Side-chain changes in a minibinder against a Bacillus DUF5081 protein

The target is a DUF5081 family protein from Bacillus, or possibly one domain of it, with this sequence: MGYVTLELDSHEAFFLFKMIGFQEITLFNNLYEGYSSEEFNEAWEDIKCKLIEDNIIVEDNNEIIIEPTVFSLFQSCKLSNTIVRFHLYSAEEEVQAYYFISSYQVIEIKQEQGSSIYRITVISNLQEYINIIGNQLEASKETSTDKKESMNIVTYDRIMKEFRNFTEEDLQKYLLENEKVSKEFAREFISSLQNYTYLGEYTVSSKGLNSWESQSIQFITGISNNWLVMQNQKRVEVFSVNDIELVESIYLMTTLAM

Its site combines a helical surface rich in nonpolar side chains with an exposed strand. The binder has 82 residues and faces the site with a β-sheet, starting from this sequence: GYEYRVKIEIKDVTVNGQEYVLIIVQINVYDADTGDLAKAVMFVPAIYKVDGKDYEKLFEFPYDPDDDVEAVLDDNGVASLN

This is the structural model for those sequences.
Amino acid sequence: MGYVTLELDSHEAFFLFKMIGFQEITLFNNLYEGYSSEEFNEAWEDIKCKLIEDNIIVEDNNEIIIEPTVFSLFQSCKLSNTIVRFHLYSAEEEVQAYYFISSYQVIEIKQEQGSSIYRITVISNLQEYINIIGNQLEASKETSTDKKESMNIVTYDRIMKEFRNFTEEDLQKYLLENEKVSKEFAREFISSLQNYTYLGEYTVSSKGLNSWESQSIQFITGISNNWLVMQNQKRVEVFSVNDIELVESIYLMTTLAM
Amino acid sequence: GYEYRVKIEIKDVTVNGQEYVLIIVQINVYDADTGDLAKAVMFVPAIYKVDGKDYEKLFEFPYDPDDDVEAVLDDNGVASLN
Repeated sequence: MGYVTLELDSHEAFFLFKMIGFQEITLFNNLYEGYSSEEFNEAWEDIKCKLIEDNIIVEDNNEIIIEPTVFSLFQSCKLSNTIVRFHLYSAEEEVQAYYFISSYQVIEIKQEQGSSIYRITVISNLQEYINIIGNQLEASKETSTDKKESMNIVTYDRIMKEFRNFTEEDLQKYLLENEKVSKEFAREFISSLQNYTYLGEYTVSSKGLNSWESQSIQFITGISNNWLVMQNQKRVEVFSVNDIELVESIYLMTTLAM
Repeated sequence: GYEYRVKIEIKDVTVNGQEYVLIIVQINVYDADTGDLAKAVMFVPAIYKVDGKDYEKLFEFPYDPDDDVEAVLDDNGVASLN
């Protein structure tokens, strides 16, 4: 199976997506929030020069010609009906990847650690894709219990925002005082959160009749426990899962969106 | 094969005191063997709200560049050809 590998800065990827007319894609849009047209044009001129230096584009008679292999990669992304945003965080790294899924291939756009550079790779099929995702998670094979609890989204969001700044005892107390969850859940969940291997989010967007529809899950992987978090209106549901269950949930979520 | 030639324009518009930045793209597609124009389209793949907020009211839609029209926003922030 062949791969095409291309390395692009996030700003280069943004303009390439816009240049191929991929209207539904909003990846990297945050890079230019609040820009005036003058600032935006200055950024474009800088990136255009870089794309020319990298032999990705040629400018001829005030028109841009995109190198055919690069054009084909981005056009394949545009033709995809399913887009995945995959974020992982650990103490040592942050992994940010986007996957453009079709019936015959998956195009990965993955951030190189510690940089704004993205590597573009073609993945041959969905099974290989799911294996790659599963290996990335490094999730525990053990499940401490079949725990499921529900809490208010405000409580959950505050815990996720503050967990680095407070002790396990303080967080467990906060959770027990504000939610009707078991002491065992509070202990296990907070311990997993403070000693995580990865925190992450998996967002699947699929093309509906007139708009893109998105669904997200969050997850925590650890040595002893993994947790799957799903929002249902103003509440979140938190599930204890093993590595197989986590990967199967991601797989099901992805395939149902296709 | 085909050869794709792209023009990009980034401009601002003001509607009801609110500034927006539009990204406008024209794509001309030529038959690489004959040199004949096979297709020409215009896109507005992104619209930004200039107030320190994100890309609120993103209106992305293809236009037919053969009409020689310009993308604009109306008083309700809806993109259209004018």

The target's helices supply F14, M19, F40, W44 and F71, while its strand around I64 pairs with the binder's first strand. All structures and binding outcomes here are computed predictions, not measurements. Each variant is made from the current lead, initially the starting design, and compared with it.

Does I27→L leave the binder's affinity intact?

Prediction: Affinity actually increases, and this variant becomes the current lead. On the binder's second strand, I27 rests against target I20, whereas leucine reaches target F71. Binder Y4 also gains a backbone hydrogen bond with target I66 and contact with target P68, and binder V6 meets target I66, although binder F43 and P45 lose target Q23. Moving the side chain's branch point may let the paired strands settle together.

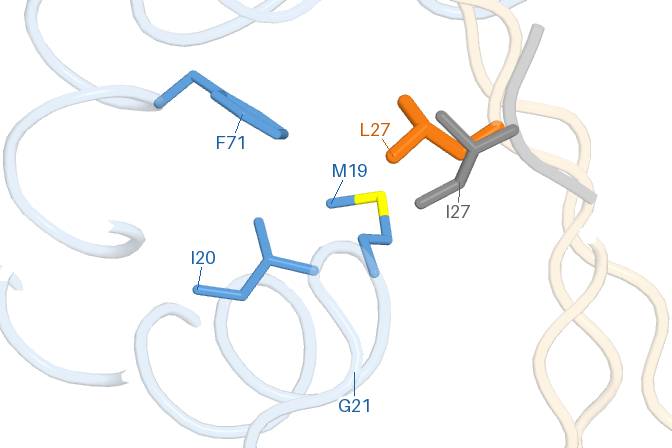
I27→L with the old side chain in gray, the new one in orange, and target M19, I20, G21 and F71 in blue. Here and below, any dashes link polar atoms that lie close in one sampled model; the discussion ignores those that don't recur across predictions.

Would I23→V be a gain or a loss for binding to the target?

Prediction: A large loss. I23, on the binder's second strand, touches target F14 and F40, but valine keeps only F40. The pose shifts, separating binder E3 from target I65 and binder Y4 from target I66 and P68. Isoleucine's extra carbon appears to help seat the whole sheet.

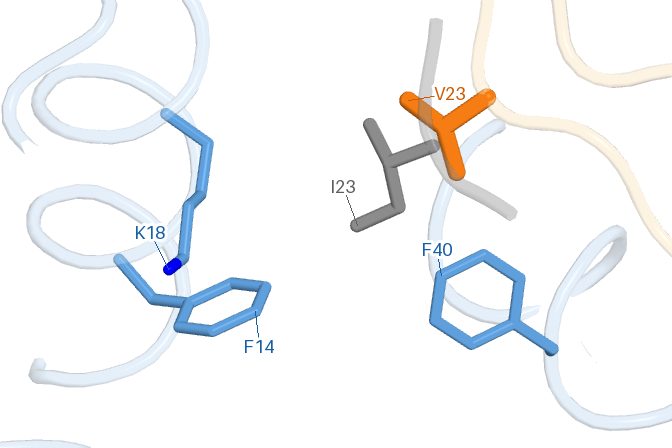
I23→V beside target F14, K18 and F40.

Will the target be bound less tightly after I10→Y?

Prediction: Yes, far less tightly. On the binder's first strand, I10 lies against target F40 and N41, and its backbone hydrogen-bonds to N41. With tyrosine the binder cannot be placed reliably, so there are no new contacts to explain the drop.

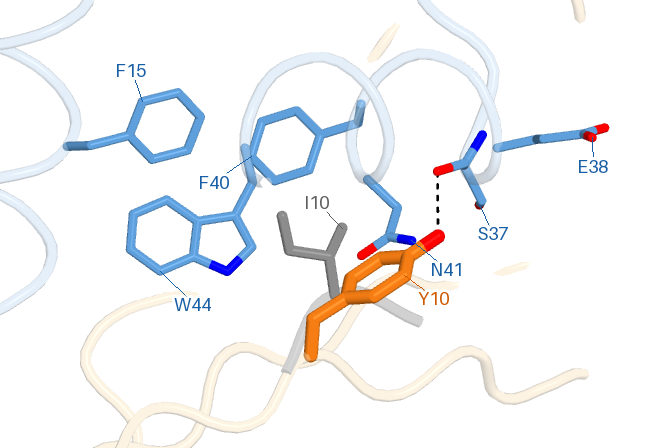
I10→Y beside target F15, S37, F40, N41 and W44.

How does binding shift, if at all, with I10→V and L58→G together?

Prediction: It hardly shifts, and the current lead stays. Binder V10 keeps target F40 and trades N41 for S37. On the binder's fourth strand, L58 contacts target G21 and Q23, with a backbone hydrogen bond to Q23, while glycine only grazes Q23. Binder V21 loses target F40, but binder Y48 and Y55 pick up target N29, which may offset the losses.

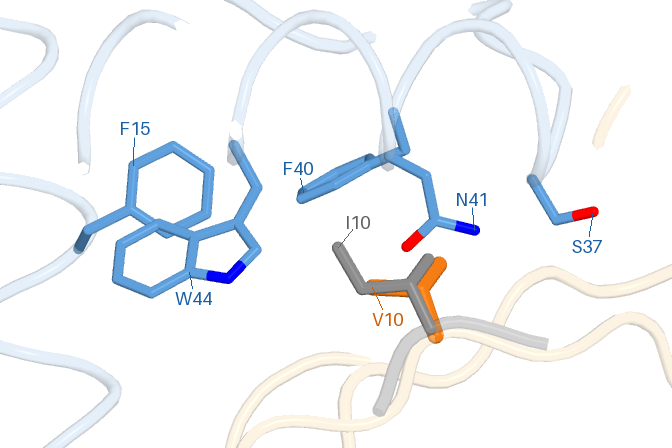
I10→V beside target S37, F40 and N41.

Does the combination of K7→P and P45→Y leave affinity intact?

Prediction: No, affinity drops sharply. In the current lead, first-strand K7 leans on target E63 and third-strand P45 on target K18. The variant has no dependable bound arrangement. Proline lacks a backbone NH and could distort the strand that pairs with the target, but this variant cannot separate the two changes.

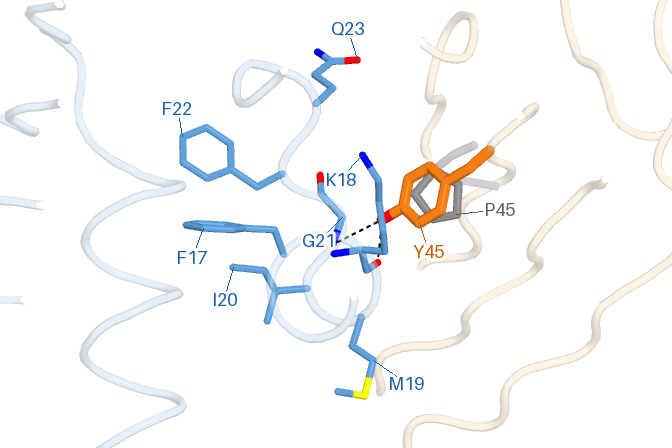
P45→Y beside the target stretch from F17 to Q23.

Would E60→F be a gain or a loss for binding?

Prediction: Neither one, so the binder keeps E60. This fourth-strand glutamate only brushes target K78, and phenylalanine lies against it. A ring can cover the hydrocarbon part of a lysine, but that may merely make up for the lost charge attraction.

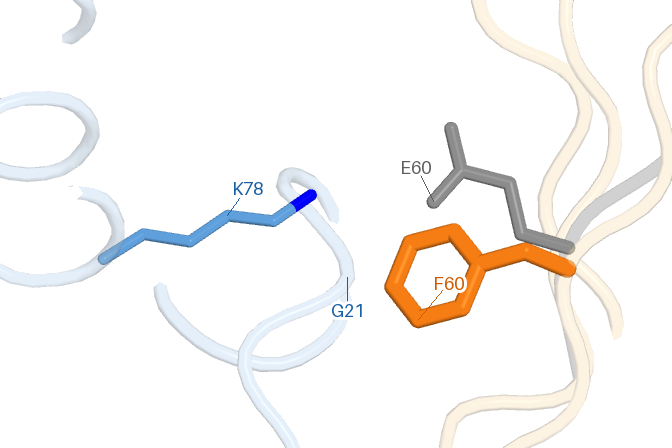
E60→F beside target G21 and K78.

Will the target be bound less tightly after K11→N?

Prediction: Yes, much less tightly. K11, on the binder's first strand, makes only glancing contact with target S37, yet the asparagine variant cannot be positioned with confidence. The contacts do not explain this. One possibility is that asparagine, a poor strand former, unsettles this part of the sheet.

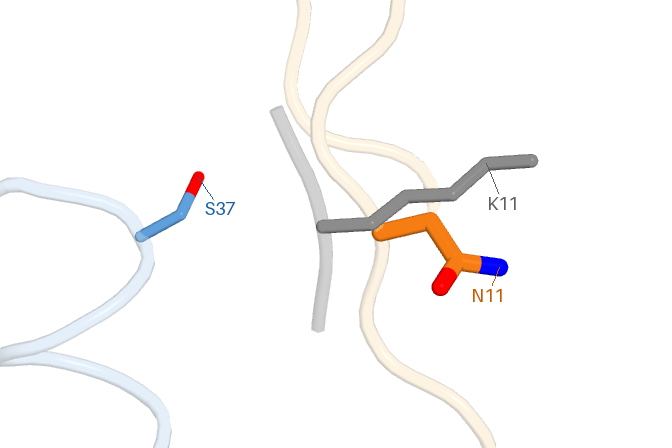
K11→N beside target S37.

How does binding shift, if at all, with I10→F and L58→Y?

Prediction: It shifts upward, and both changes join L27 in the current lead. Binder F10 gives up the backbone hydrogen bond to target N41 but still touches target F40 and N41, and now reaches F15, S37 and W44 as well. Binder Y58 stays against target G21 and Q23, hydrogen-bonding to the G21 backbone in place of the earlier bond to Q23. A phenyl ring plausibly suits the aromatic pocket around position 10, though either change could contribute.

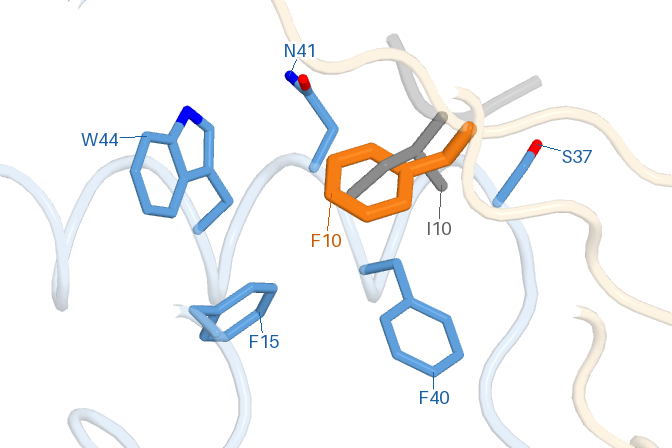
I10→F beside target F15, S37, F40, N41 and W44.

Does Y4→I leave the binder's affinity intact?

Prediction: Yes, affinity is about the same, and the binder keeps Y4. Both first-strand residues make the backbone hydrogen bond with target I66 and cover target P68 and F71, and isoleucine also nestles against I66. Strand pairing with some nonpolar cover seems sufficient here.

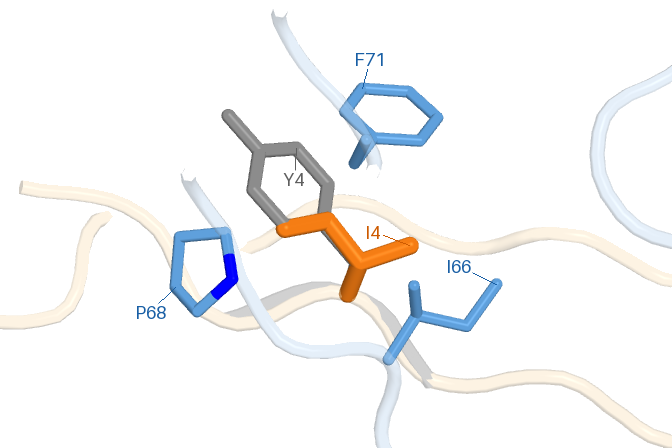
Y4→I beside target I66, P68 and F71.

Would D54→W be a gain or a loss for binding to the target?

Prediction: A gain, and W54 enters the current lead. On the binder's fourth strand, aspartate scarcely reaches target N29, while tryptophan lies against the target loop at E33 and G34. Glycine leaves the backbone accessible to a broad, flat ring. Removing a negative charge near target E33 may also help.

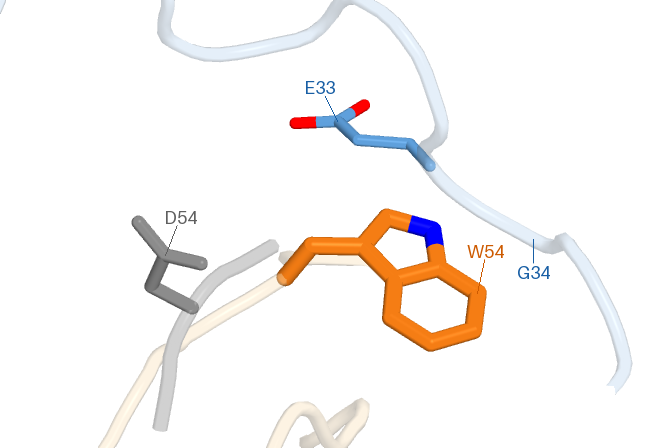
D54→W beside target E33 and G34, with the old binder laid onto the new pose.

Will the target be bound less tightly after F10→Y and F43→V?

Prediction: Yes, less tightly. Binder Y10 touches the same target residues as F10, so tyrosine can fit in this background, though its hydroxyl may be costly to bury. On the binder's third strand, F43 spans target M19, I20 and G21, whereas valine reaches only G21. Binder Y58 gains packing and a hydrogen bond at target G21, and binder E60 forms a salt bridge with target K78, evidently without compensating. Either change could cause the loss.

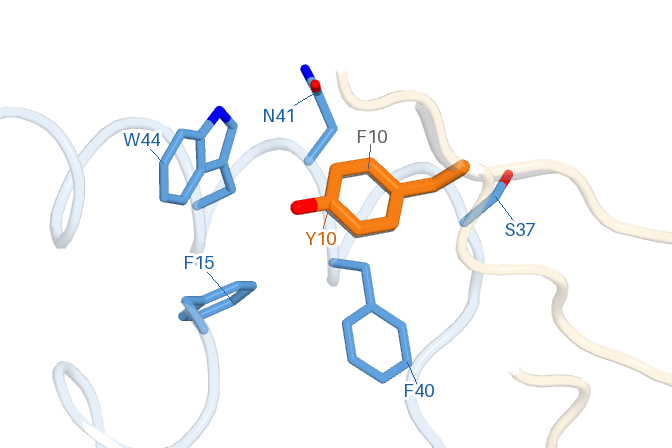
F10→Y beside target F15, S37, F40, N41 and W44.

How does binding shift, if at all, with F10→I and W54→K?

Prediction: It shifts downward. Binder I10 recovers its backbone hydrogen bond to target N41 but loses target F15 and W44. Binder K54 leaves target E33 and G34 and finds no lasting partner, despite a charge opposite to that of E33. Elsewhere, binder Y58 gains target G21 and binder I23 loses target K18. Lost ring packing is a likely cause, with each position's share unknown.

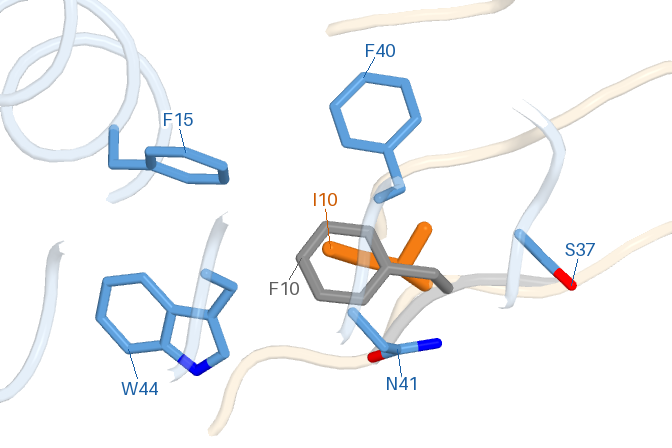
F10→I beside target F15, S37, F40, N41 and W44.

Does K11→Q leave affinity intact?

Prediction: Yes, it is essentially intact, and the current lead stays. Like lysine, glutamine at this binder position only skims target S37. The positive charge therefore seems dispensable. Glutamine suits strands better than asparagine does, which fits a backbone explanation for K11→N.

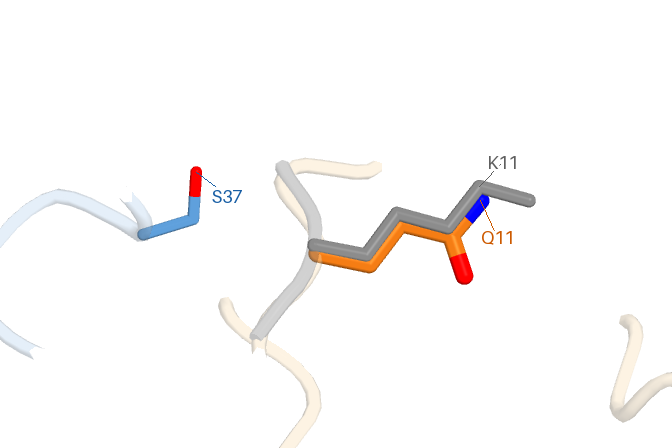
K11→Q beside target S37.

Would K7→R with V69→Y be a gain or a loss for binding?

Prediction: Neither one, and the pair is not carried forward. Binder R7 stays against target E63 and adds a salt bridge to it. Binder position 69, in a loop, has no consistent target contact as either residue. The new ion pair may add little because water competes for both charges.

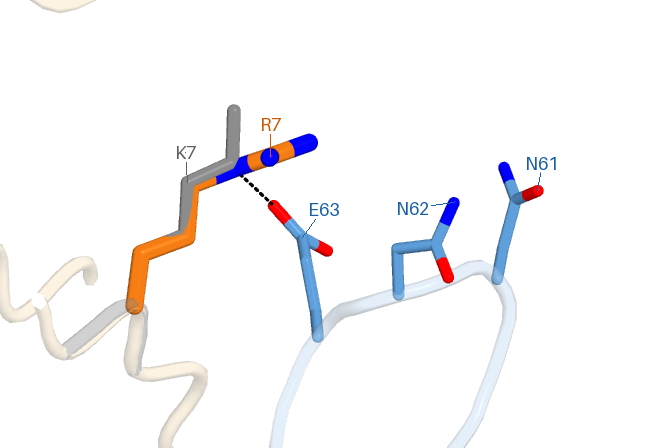
K7→R beside target N61, N62 and E63.

Will the target be bound less tightly after V21→T and Y58→L?

Prediction: No, about equally tightly, so the current lead stands. On the binder's second strand, T21 keeps target F40 and exchanges valine's contact with target S36 for a hydrogen bond to the backbone of target Y35. Binder L58 touches target G21 and Q23, where Y58 in the current lead touches only Q23. Binder V6, I8 and D12 gain target I64, F15 and S36, respectively. The result hints that tyrosine is not essential at position 58.

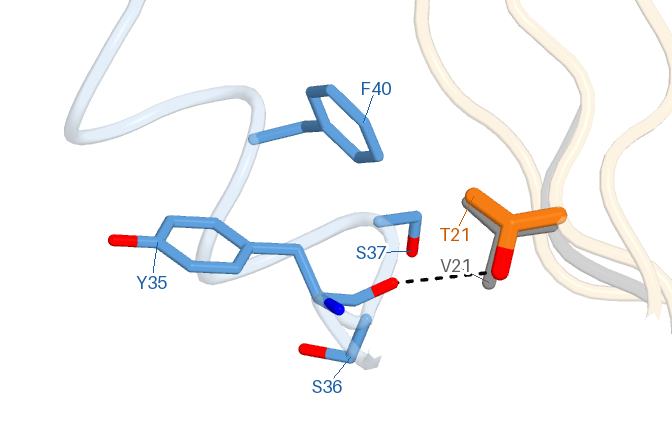
V21→T beside target Y35, S36, S37 and F40.

How does binding shift, if at all, with F43→Y and P45→Y?

Prediction: It doesn't shift appreciably, and neither change is kept. Binder Y43 loses target M19, retains I20 and G21, and hydrogen-bonds to target K78 and the I20 backbone. Binder Y45 stays on target K18 and bonds to the backbones of target K18, G21 and F22. Binder I8, E56 and Y58 also gain interactions, while binder K7 loses target E63. The new hydrogen bonds may only replace bonds to water. Tolerance of Y45 here points toward K7→P as the earlier problem.

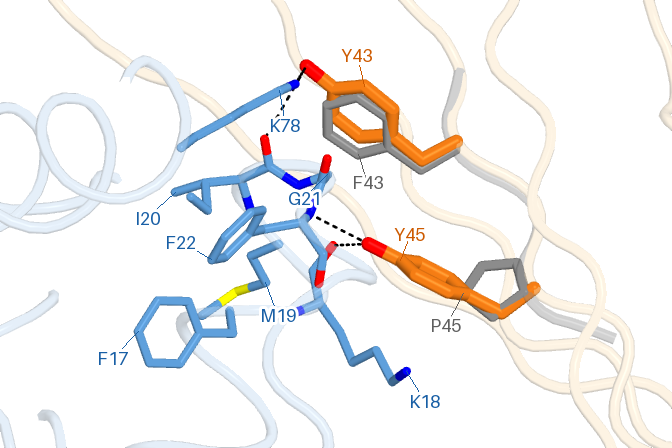
F43→Y and P45→Y beside target K18, M19, I20, G21, F22 and K78.

Do E3→I and Y58→M leave the binder's affinity intact?

Prediction: Yes, affinity is about level, and the current lead is unchanged. Position 3, on the binder's first strand, rests on target I65 as either residue. Binder M58 keeps target Q23 and adds G21, while binder R5 and V6 gain packing with target E63 and I64, respectively. Both changed positions appear to accept varied chemistry.

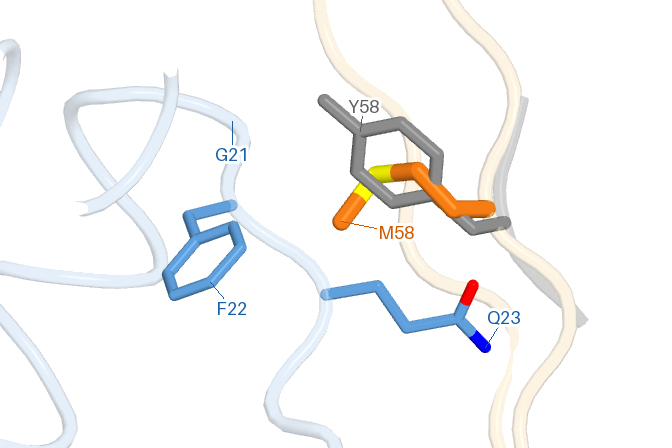
Y58→M beside target G21, F22 and Q23.

Would F10→L be a gain or a loss for binding to the target?

Prediction: A loss. Binder L10 retains target F40, N41 and W44 but no longer reaches F15 or S37. Binder I23 loses target K18, while binder I8, V21 and Y58 gain interactions with target M19, S37 and G21, respectively. This change isolates position 10, and it suggests that leucine fills the aromatic pocket less well than a phenyl ring.

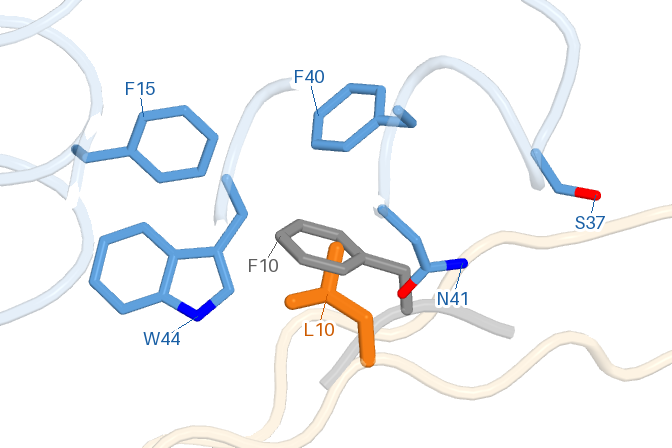
F10→L beside target F15, S37, F40, N41 and W44.

The best design overall carries I27→L, I10→F, L58→Y and D54→W. It is predicted to bind far better than the starting design, with a confidently modelled interface. Its sequence is: GYEYRVKIEFKDVTVNGQEYVLIIVQLNVYDADTGDLAKAVMFVPAIYKVDGKWYEKYFEFPYDPDDDVEAVLDDNGVASLN

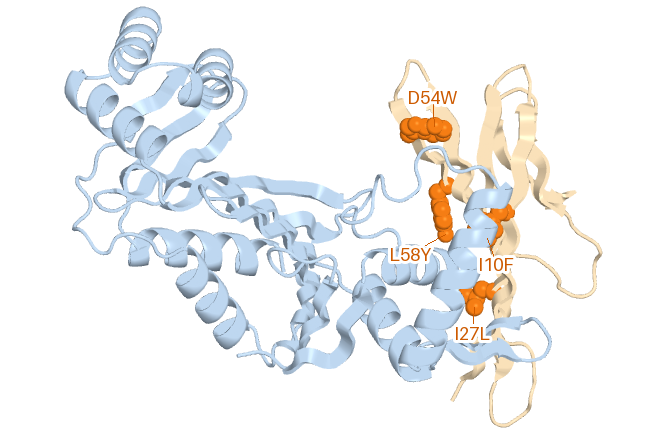
The whole final complex, with the target in pale blue, the binder in pale orange and the side chains that differ from the start as orange spheres.

The predictions favor a binder that pairs its first strand with the target's strand and covers the neighboring helices with well-fitted nonpolar side chains. Binder positions 4 and 6 supply the backbone bonds to target I66 and I64, and binder R5 forms salt bridges with target D60 and E63. Phenylalanine is favored at binder position 10, among target F15, F40 and W44. So are isoleucine at 23 against target F14 and F40, leucine at 27 against target F71, and tryptophan at 54 over target E33 and G34. An aromatic residue at binder position 43 is a reasonable choice, though no variant tests that position alone.

Binder positions 3, 4, 58 and 60 tolerate the alternatives tried, and extra hydrogen bonds or salt bridges do not reliably improve predicted binding. The predictions favor avoiding valine at 23, leucine or tyrosine at 10, and poor strand formers in the first strand, namely asparagine at 11 and probably proline at 7.